Mutating a nanobody against a DUF2294 domain protein

The starting design was a 120-residue nanobody, docked mainly through CDR2 and CDR3 against a DUF2294 domain-containing protein from the Terrabacteria group. All structures and effects here came from a prediction model, and real binding may differ.

Target: MSKISIATEQLEKILSPKIKSIYKKQLEHQLSNISYRLFERTLVVILEGTVTPPEQLLKQSNCQQLAEQVRRAIDRIIQPQIKTTIEEAMNVKVIDFLSDTTIDTNRTAAIAIFEFHPKTDSDEK

Starting nanobody: QVQLQESGGGLVQAGGSLRLSCAASGSGVSRLILGWYRQAPGKEREFVAGINRNGLRAYADSVKGRFTISRDNDTVYLQMNSLKPEDTAVYYCAAAWLLDGKTGGRPDYWGQGTQVTVSS

Predicted complex (target, then binder):
Amino acid sequence: MSKISIATEQLEKILSPKIKSIYKKQLEHQLSNISYRLFERTLVVILEGTVTPPEQLLKQSNCQQLAEQVRRAIDRIIQPQIKTTIEEAMNVKVIDFLSDTTIDTNRTAAIAIFEFHPKTDSDEK
Amino acid sequence: QVQLQESGGGLVQAGGSLRLSCAASGSGVSRLILGWYRQAPGKEREFVAGINRNGLRAYADSVKGRFTISRDNDTVYLQMNSLKPEDTAVYYCAAAWLLDGKTGGRPDYWGQGTQVTVSS
Repeated sequence: MSKISIATEQLEKILSPKIKSIYKKQLEHQLSNISYRLFERTLVVILEGTVTPPEQLLKQSNCQQLAEQVRRAIDRIIQPQIKTTIEEAMNVKVIDFLSDTTIDTNRTAAIAIFEFHPKTDSDEK
Repeated sequence: QVQLQESGGGLVQAGGSLRLSCAASGSGVSRLILGWYRQAPGKEREFVAGINRNGLRAYADSVKGRFTISRDNDTVYLQMNSLKPEDTAVYYCAAAWLLDGKTGGRPDYWGQGTQVTVSS
């Protein structure tokens, strides 16, 4: 029937403090901005300023491969926490959570795909 | 076990306002999405508005700008302004553990319903 609308400002108010807290507590790192786009069952999150000072040092010191390995490890640790934060704050089930970081532009993109609510009761397949 | 009790329905002239209330009780109700659906005669039940414990609000496009959902602990309110005859329906409080992708899925719990009639 009619499309359901959720304002981007609500997502910023509810999600940004929680996501920033993850980076502050886990890495003592402050993000510069977080942007959200919600459409259908997909949430796109753009996190600015996710690259930490040690990673920048490695990149500046011609240690590109090591900087990339460190970034992959950080993302592997942080990604599940962002996913859980989204699930709890929005009352959703995330079935796919995809993210990657571009060190050169100091930006992480994440995509959360929500589960379509399955039909229940005795006649569900 | 969750129970939902609505109140506030009635008869109102077009352009008028009504405020519906729903008290939720039971184990775990603080984590539920609380909201409202409505069913006009001869039509299927449709989503109106919902709010979760963090204040995330969702509205059907047909009521956006006219209806406001709010929540105080386990009581949810629907302020309905600028009412139209098309808003005439039985309004049901509803609760769900998860937001459906289109919010048109099945809530886990329903109230008994309260009649809202908007006369021209």

Numbering runs sequentially along each chain, not by an antibody scheme. In CDR2, Leu56 lay against target Ile6, Gln10, Ile14 and Met90, while Asn52 hydrogen bonded to target Asn91 and the Ala89 backbone. Binder Arg31, Trp97 and Leu99 also bonded to Asn91 through their backbones, and Ile33 rested against it. Binder Leu98 and Leu99 covered target Val92, and the framework met the target's N-terminal stretch. Each candidate was made from, and compared with, the best design so far, called the baseline.

1. R31K, L98M and G101R together ranked worse, and were dropped. Binder Lys31 kept the backbone bond to target Asn91, but Met98 lay against target Lys93 instead of Val92, and Arg101 only grazed the target. Binder Asn54 also left target Ile14. Losing hydrophobic contact may have mattered, though no single mutation could be blamed.

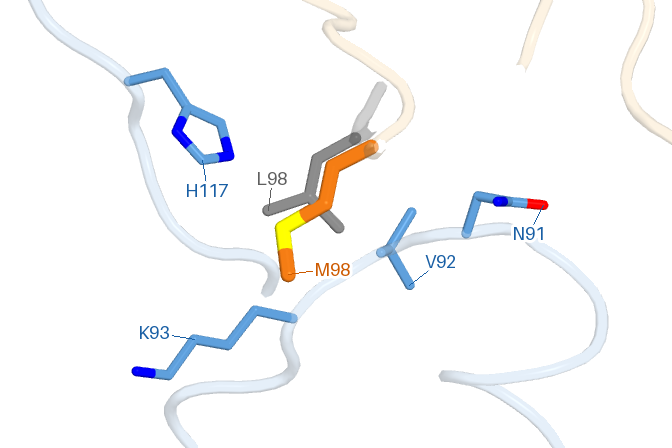
L98M near target Asn91, Val92 and Lys93, with the old side chain gray, the new one orange and target residues blue. These views use one predicted model apiece and draw its polar contacts as dashes; the text follows the consensus of the predictions, so the two can differ.

2. L56R, L98V and D100R were predicted to destabilize the complex severely. The model could not place this candidate reliably, so its contacts were unknown. Plausibly, a charged arginine at binder position 56 suited the largely hydrophobic patch around target Ile6, Ile14 and Met90 poorly. The baseline stayed.

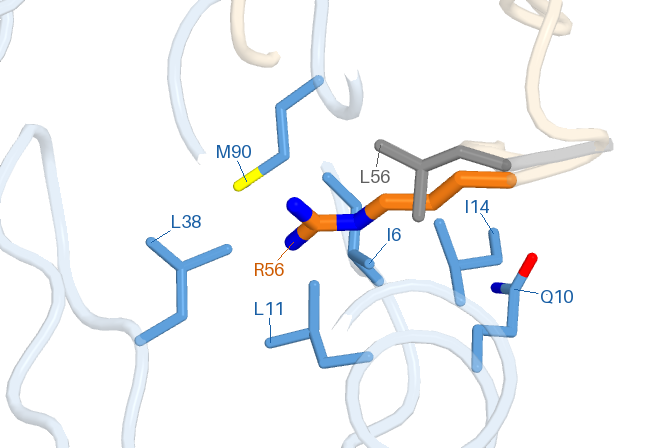
L56R overlaid on the earlier pose, with target Ile6, Gln10, Ile14 and Met90.

3. R57F was expected to enhance affinity and became the baseline. Binder Phe57 retained the backbone hydrogen bond to target Gln10 and added packing against that residue. The ring's broad face probably helped, even though binder Tyr59 and Lys64 lost their bonds to target Ser5.

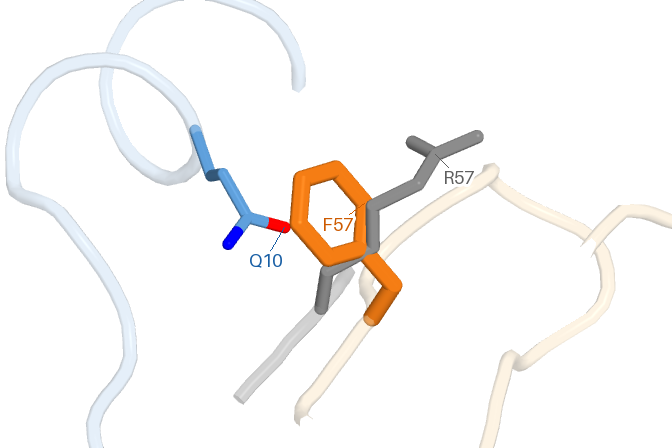
R57F beside target Gln10.

4. With G55L, L99E and D100Q, the modelled interaction got much weaker, and the candidate was discarded. No dependable pose emerged. Binder Leu99 had packed against target Met1 and Val92, where a charged glutamate would likely be uncomfortable. Replacing binder Gly55 could also have strained CDR2.

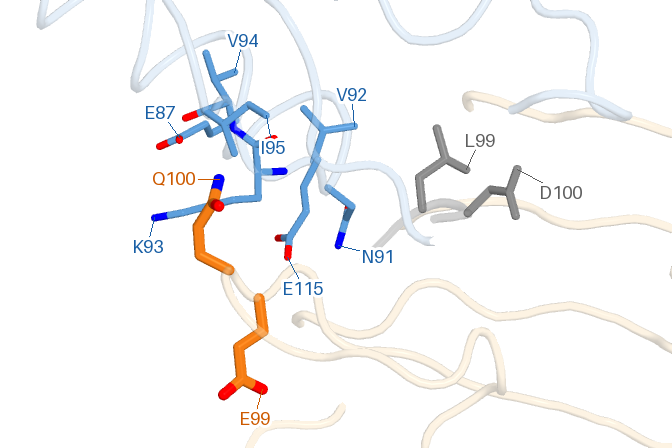
L99E and D100Q overlaid on the earlier pose, near target Asn91, Val92 and Lys93.

5. F57N, L98F and D100E left the ranking about level, so the baseline stood. Binder Asn57 held the backbone bond to target Gln10 without the packing, and Asn54 lost its bond to target Ala89. Meanwhile, binder Phe98 covered both target Val92 and Lys93, and Glu100 stayed peripheral. Gains and losses may have cancelled.

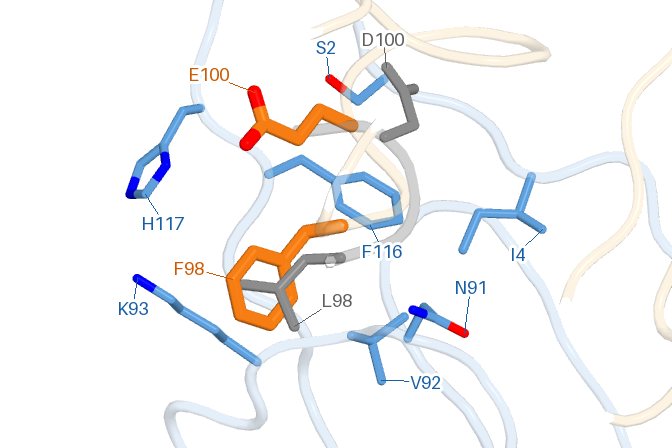
L98F and D100E with target Val92, Lys93, Phe116 and His117.

6. A58N, D100Y and G101D ranked better, and all three were carried forward. Binder Asp100 had hardly reached the target, whereas Tyr100 packed against target Ile4, Arg41, Val92 and Phe114 and hydrogen bonded to the Glu40 backbone. A large ring with a polar tip suits such a mixed surface. Binder positions 58 and 101 remained marginal, making tyrosine the likeliest contributor, although it was not tested alone.

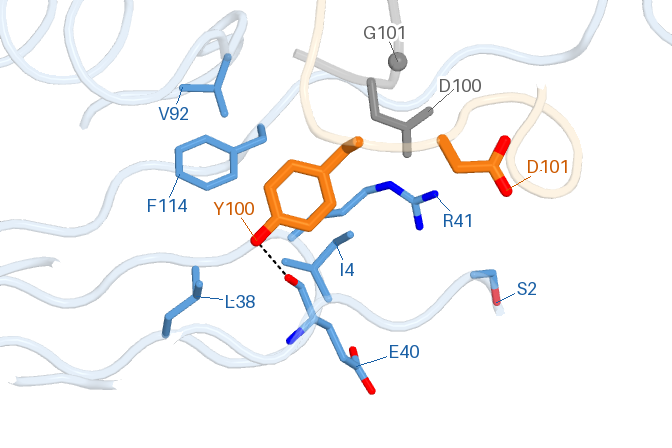
D100Y and G101D with target Ile4, Glu40, Arg41, Val92 and Phe114.

7. The combination of R31K, I33L and K102L was predicted to stabilize the complex and became the new baseline. Binder Lys31 and Leu33 met target Asn91 as their predecessors had, Leu102 made no lasting contact, and Thr103 newly packed against target Ile4. CDR3 may have settled differently, but the contacts did not clearly explain the gain.

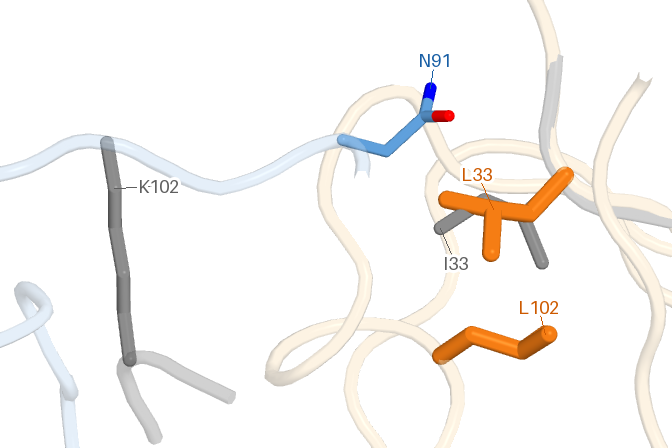
K102L and I33L with target Asn91, the old binder overlaid on the new pose.

8. G55P, N58D and L99K proved far inferior by the score and were rejected. The pose was too uncertain to read. Binder position 99 again carried a charge where leucine had covered target Val92, and proline restricted the backbone at 55. Both positions had also changed in candidate 4, so their effects could not be separated.

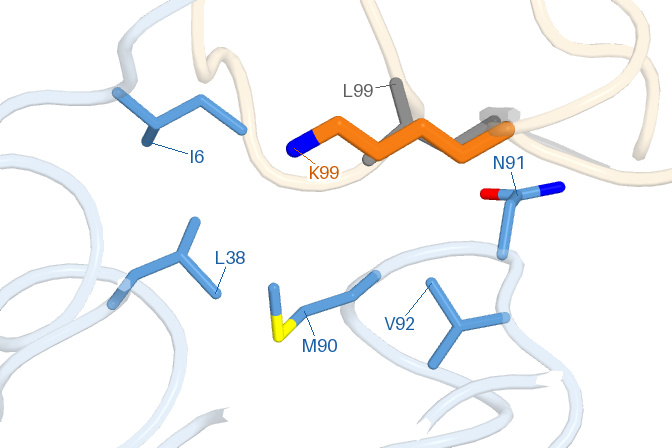
L99K overlaid on the earlier pose, near target Met90, Asn91 and Val92.

9. N58L made little difference to predicted affinity and was not kept. Binder Leu58 packed against target Ile4 and Ile6, which asparagine had only brushed, and Asn54 gained a bond to the target Glu88 backbone. Why these additions brought no benefit was unclear.

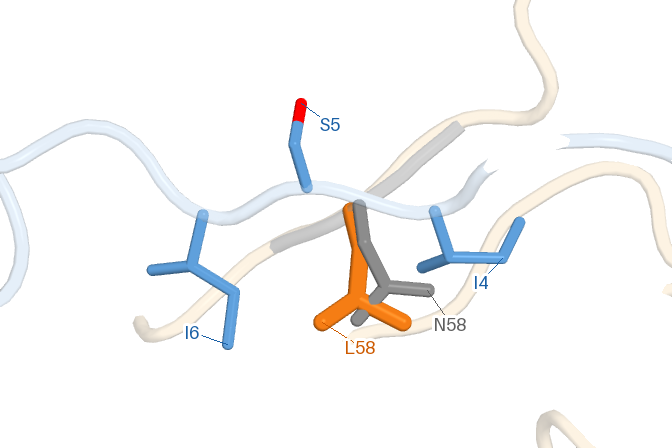
N58L beside target Ile4, Ser5 and Ile6.

10. After G104H, the modelled interaction was about as strong as before, and the baseline stayed. Binder Gly104 had lacked stable contacts, but histidine bonded to the target Ser2 backbone and lay against Ser2, Ile4 and Phe116. Binder Tyr100 also gained packing on target Glu40. Contacts near a potentially mobile chain end may be worth little.

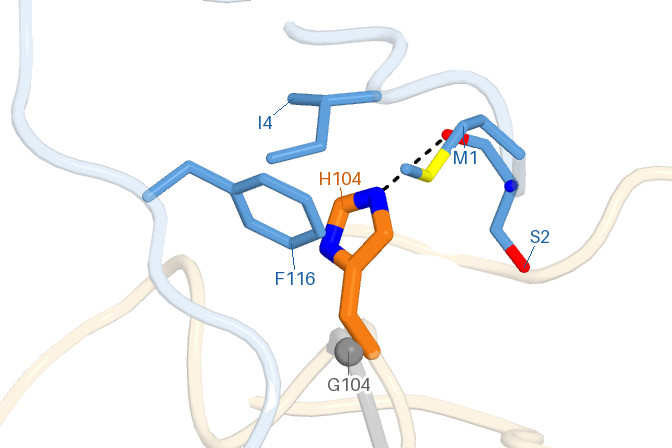
G104H with target Ser2, Ile4 and Phe116.

11. N52Q was expected to reduce affinity, so asparagine was retained. The longer binder Gln52 traded hydrogen bonds to target Ala89 and Asn91 for a bond to the Met90 backbone and packing on Asn91. Binder Lys31 also lost its bond to target Asn91, and Leu56 left target Met90. One extra methylene apparently upset a closely fitted network.

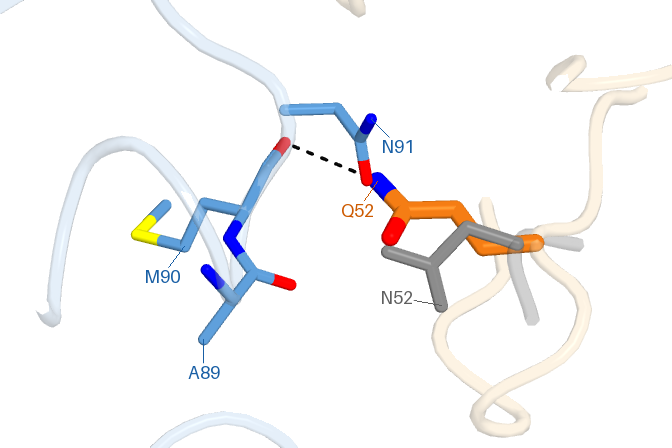
N52Q beside target Ala89, Met90 and Asn91.

12. R106Q ranked about the same and was set aside. Binder Arg106 had hydrogen bonded to the target His117 backbone, while glutamine merely skimmed His117, Pro118 and Lys119. That bond therefore seemed dispensable.

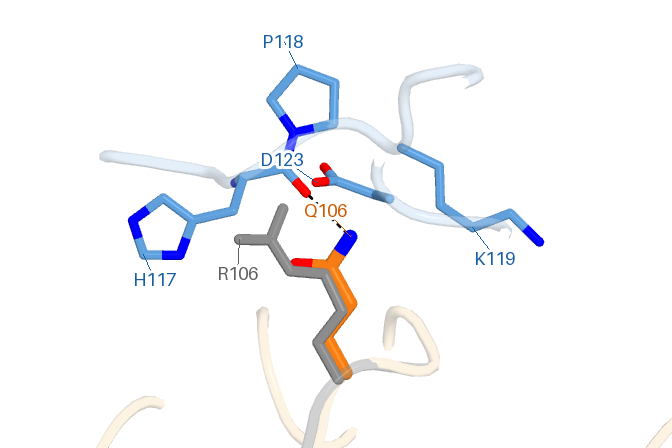
R106Q near target His117, Pro118 and Lys119.

13. L56Q, L99F and Y100I made the modelled interaction far weaker and were not adopted. There was no trustworthy pose to inspect. Binder position 56 became polar beside a hydrophobic patch, 99 grew bulkier beside target Val92, and 100 lost its ring and hydroxyl. Any of these could have contributed.

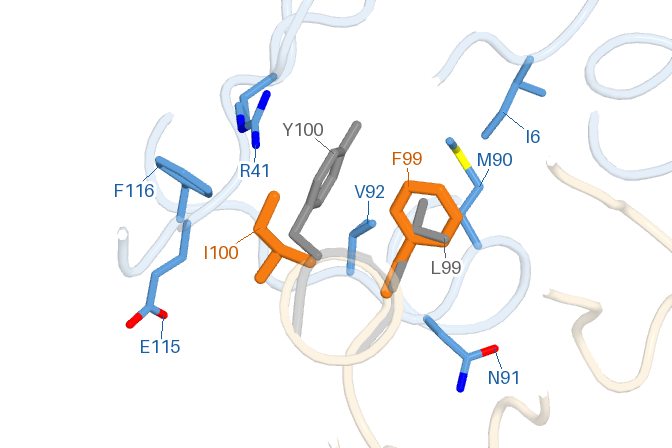
Y100I and L99F overlaid on the earlier pose, with target Arg41, Asn91 and Val92.

14. F57Q, Y59W and L98T were inferior by the score, leaving the baseline unchanged. Binder Gln57 preserved both kinds of contact with target Gln10, and Trp59 scarcely reached target Ser5. The smaller, more polar Thr98 no longer covered target Val92. That echoed candidate 1 and was a plausible, unproven cause.

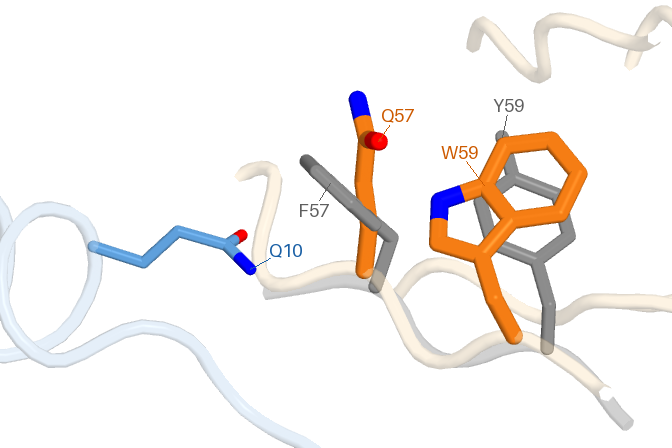
F57Q and Y59W with target Gln10.

15. L33S was predicted to destabilize the complex greatly and was discarded. This mutation alone left the model unable to settle on a pose. Leucine and isoleucine at binder position 33 had both packed against target Asn91, so serine probably lacked the hydrophobic bulk to support that contact or the neighboring loops.

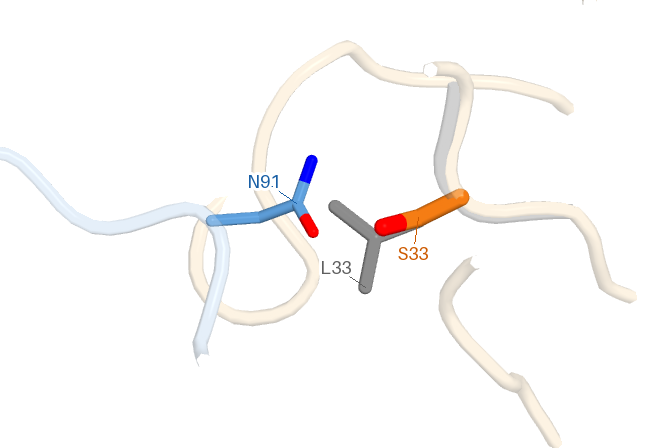
L33S overlaid on the earlier pose, beside target Asn91.

16. L33I, Y100E and G104S ranked worse, and the baseline held. Binder Ile33 still packed against target Asn91, and Ser104 only grazed target Ser2. Binder Glu100 formed a salt bridge with target Arg41 and lay against Phe116, while Asp101 bonded to target His117. These gains seemingly did not replace tyrosine's contacts with target Glu40, Val92 and Phe114, though the other mutations may have contributed.

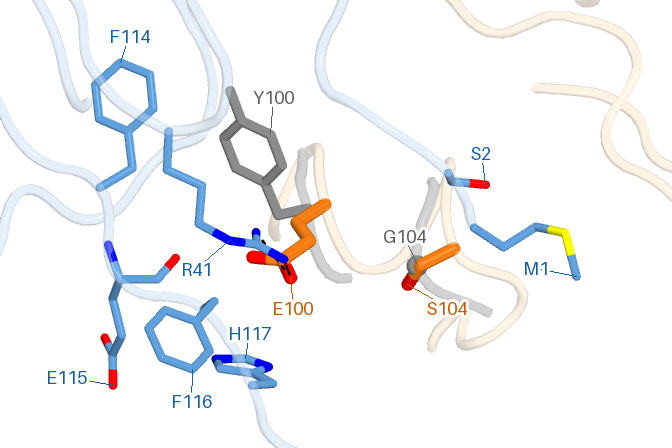
Y100E and G104S with target Ser2, Arg41, Phe114 and Phe116.

The best design overall was candidate 7, carrying R31K, I33L, R57F, A58N, D100Y, G101D and K102L. It ranked far better than the start, with a confidently predicted interface.

Final nanobody: QVQLQESGGGLVQAGGSLRLSCAASGSGVSKLLLGWYRQAPGKEREFVAGINRNGLFNYADSVKGRFTISRDNDTVYLQMNSLKPEDTAVYYCAAAWLLYDLTGGRPDYWGQGTQVTVSS

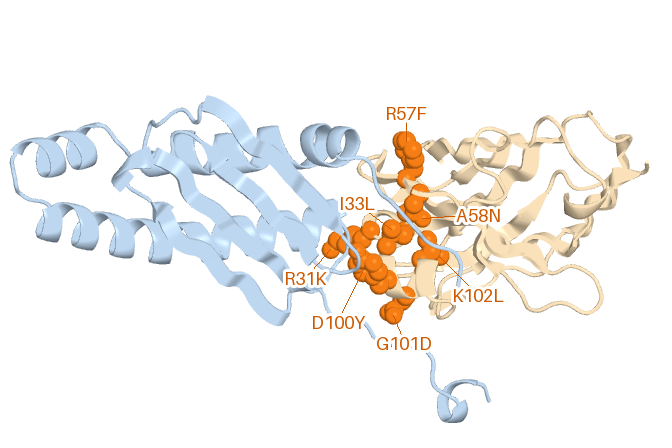
The final complex, with the target pale blue, the binder pale orange and side chains differing from the start as orange spheres.

The predictions favored a binder centered on target Asn91, with backbone hydrogen bonds from binder positions 31, 97 and 99, a short asparagine at 52, and a bulky aliphatic residue at 33. Around that center, they favored binder leucine at 56 for the target's Ile6, Ile14 and Met90 patch, leucines at 98 and 99 over target Val92, phenylalanine at 57 against target Gln10, and tyrosine at 100 reaching target Arg41 and Phe114. Phenylalanine at 98 and asparagine at 57 were tolerated together.

The clearest things to avoid in the binder were serine at 33 and glutamine at 52. Polar or charged residues at 56 and 99, and replacements for Gly55, also looked unfavorable, but were tested only in combinations. Extra contacts from 58 or 104 brought no predicted advantage, so preserving the fit around target Asn91 and Val92 appeared to matter more than widening the interface.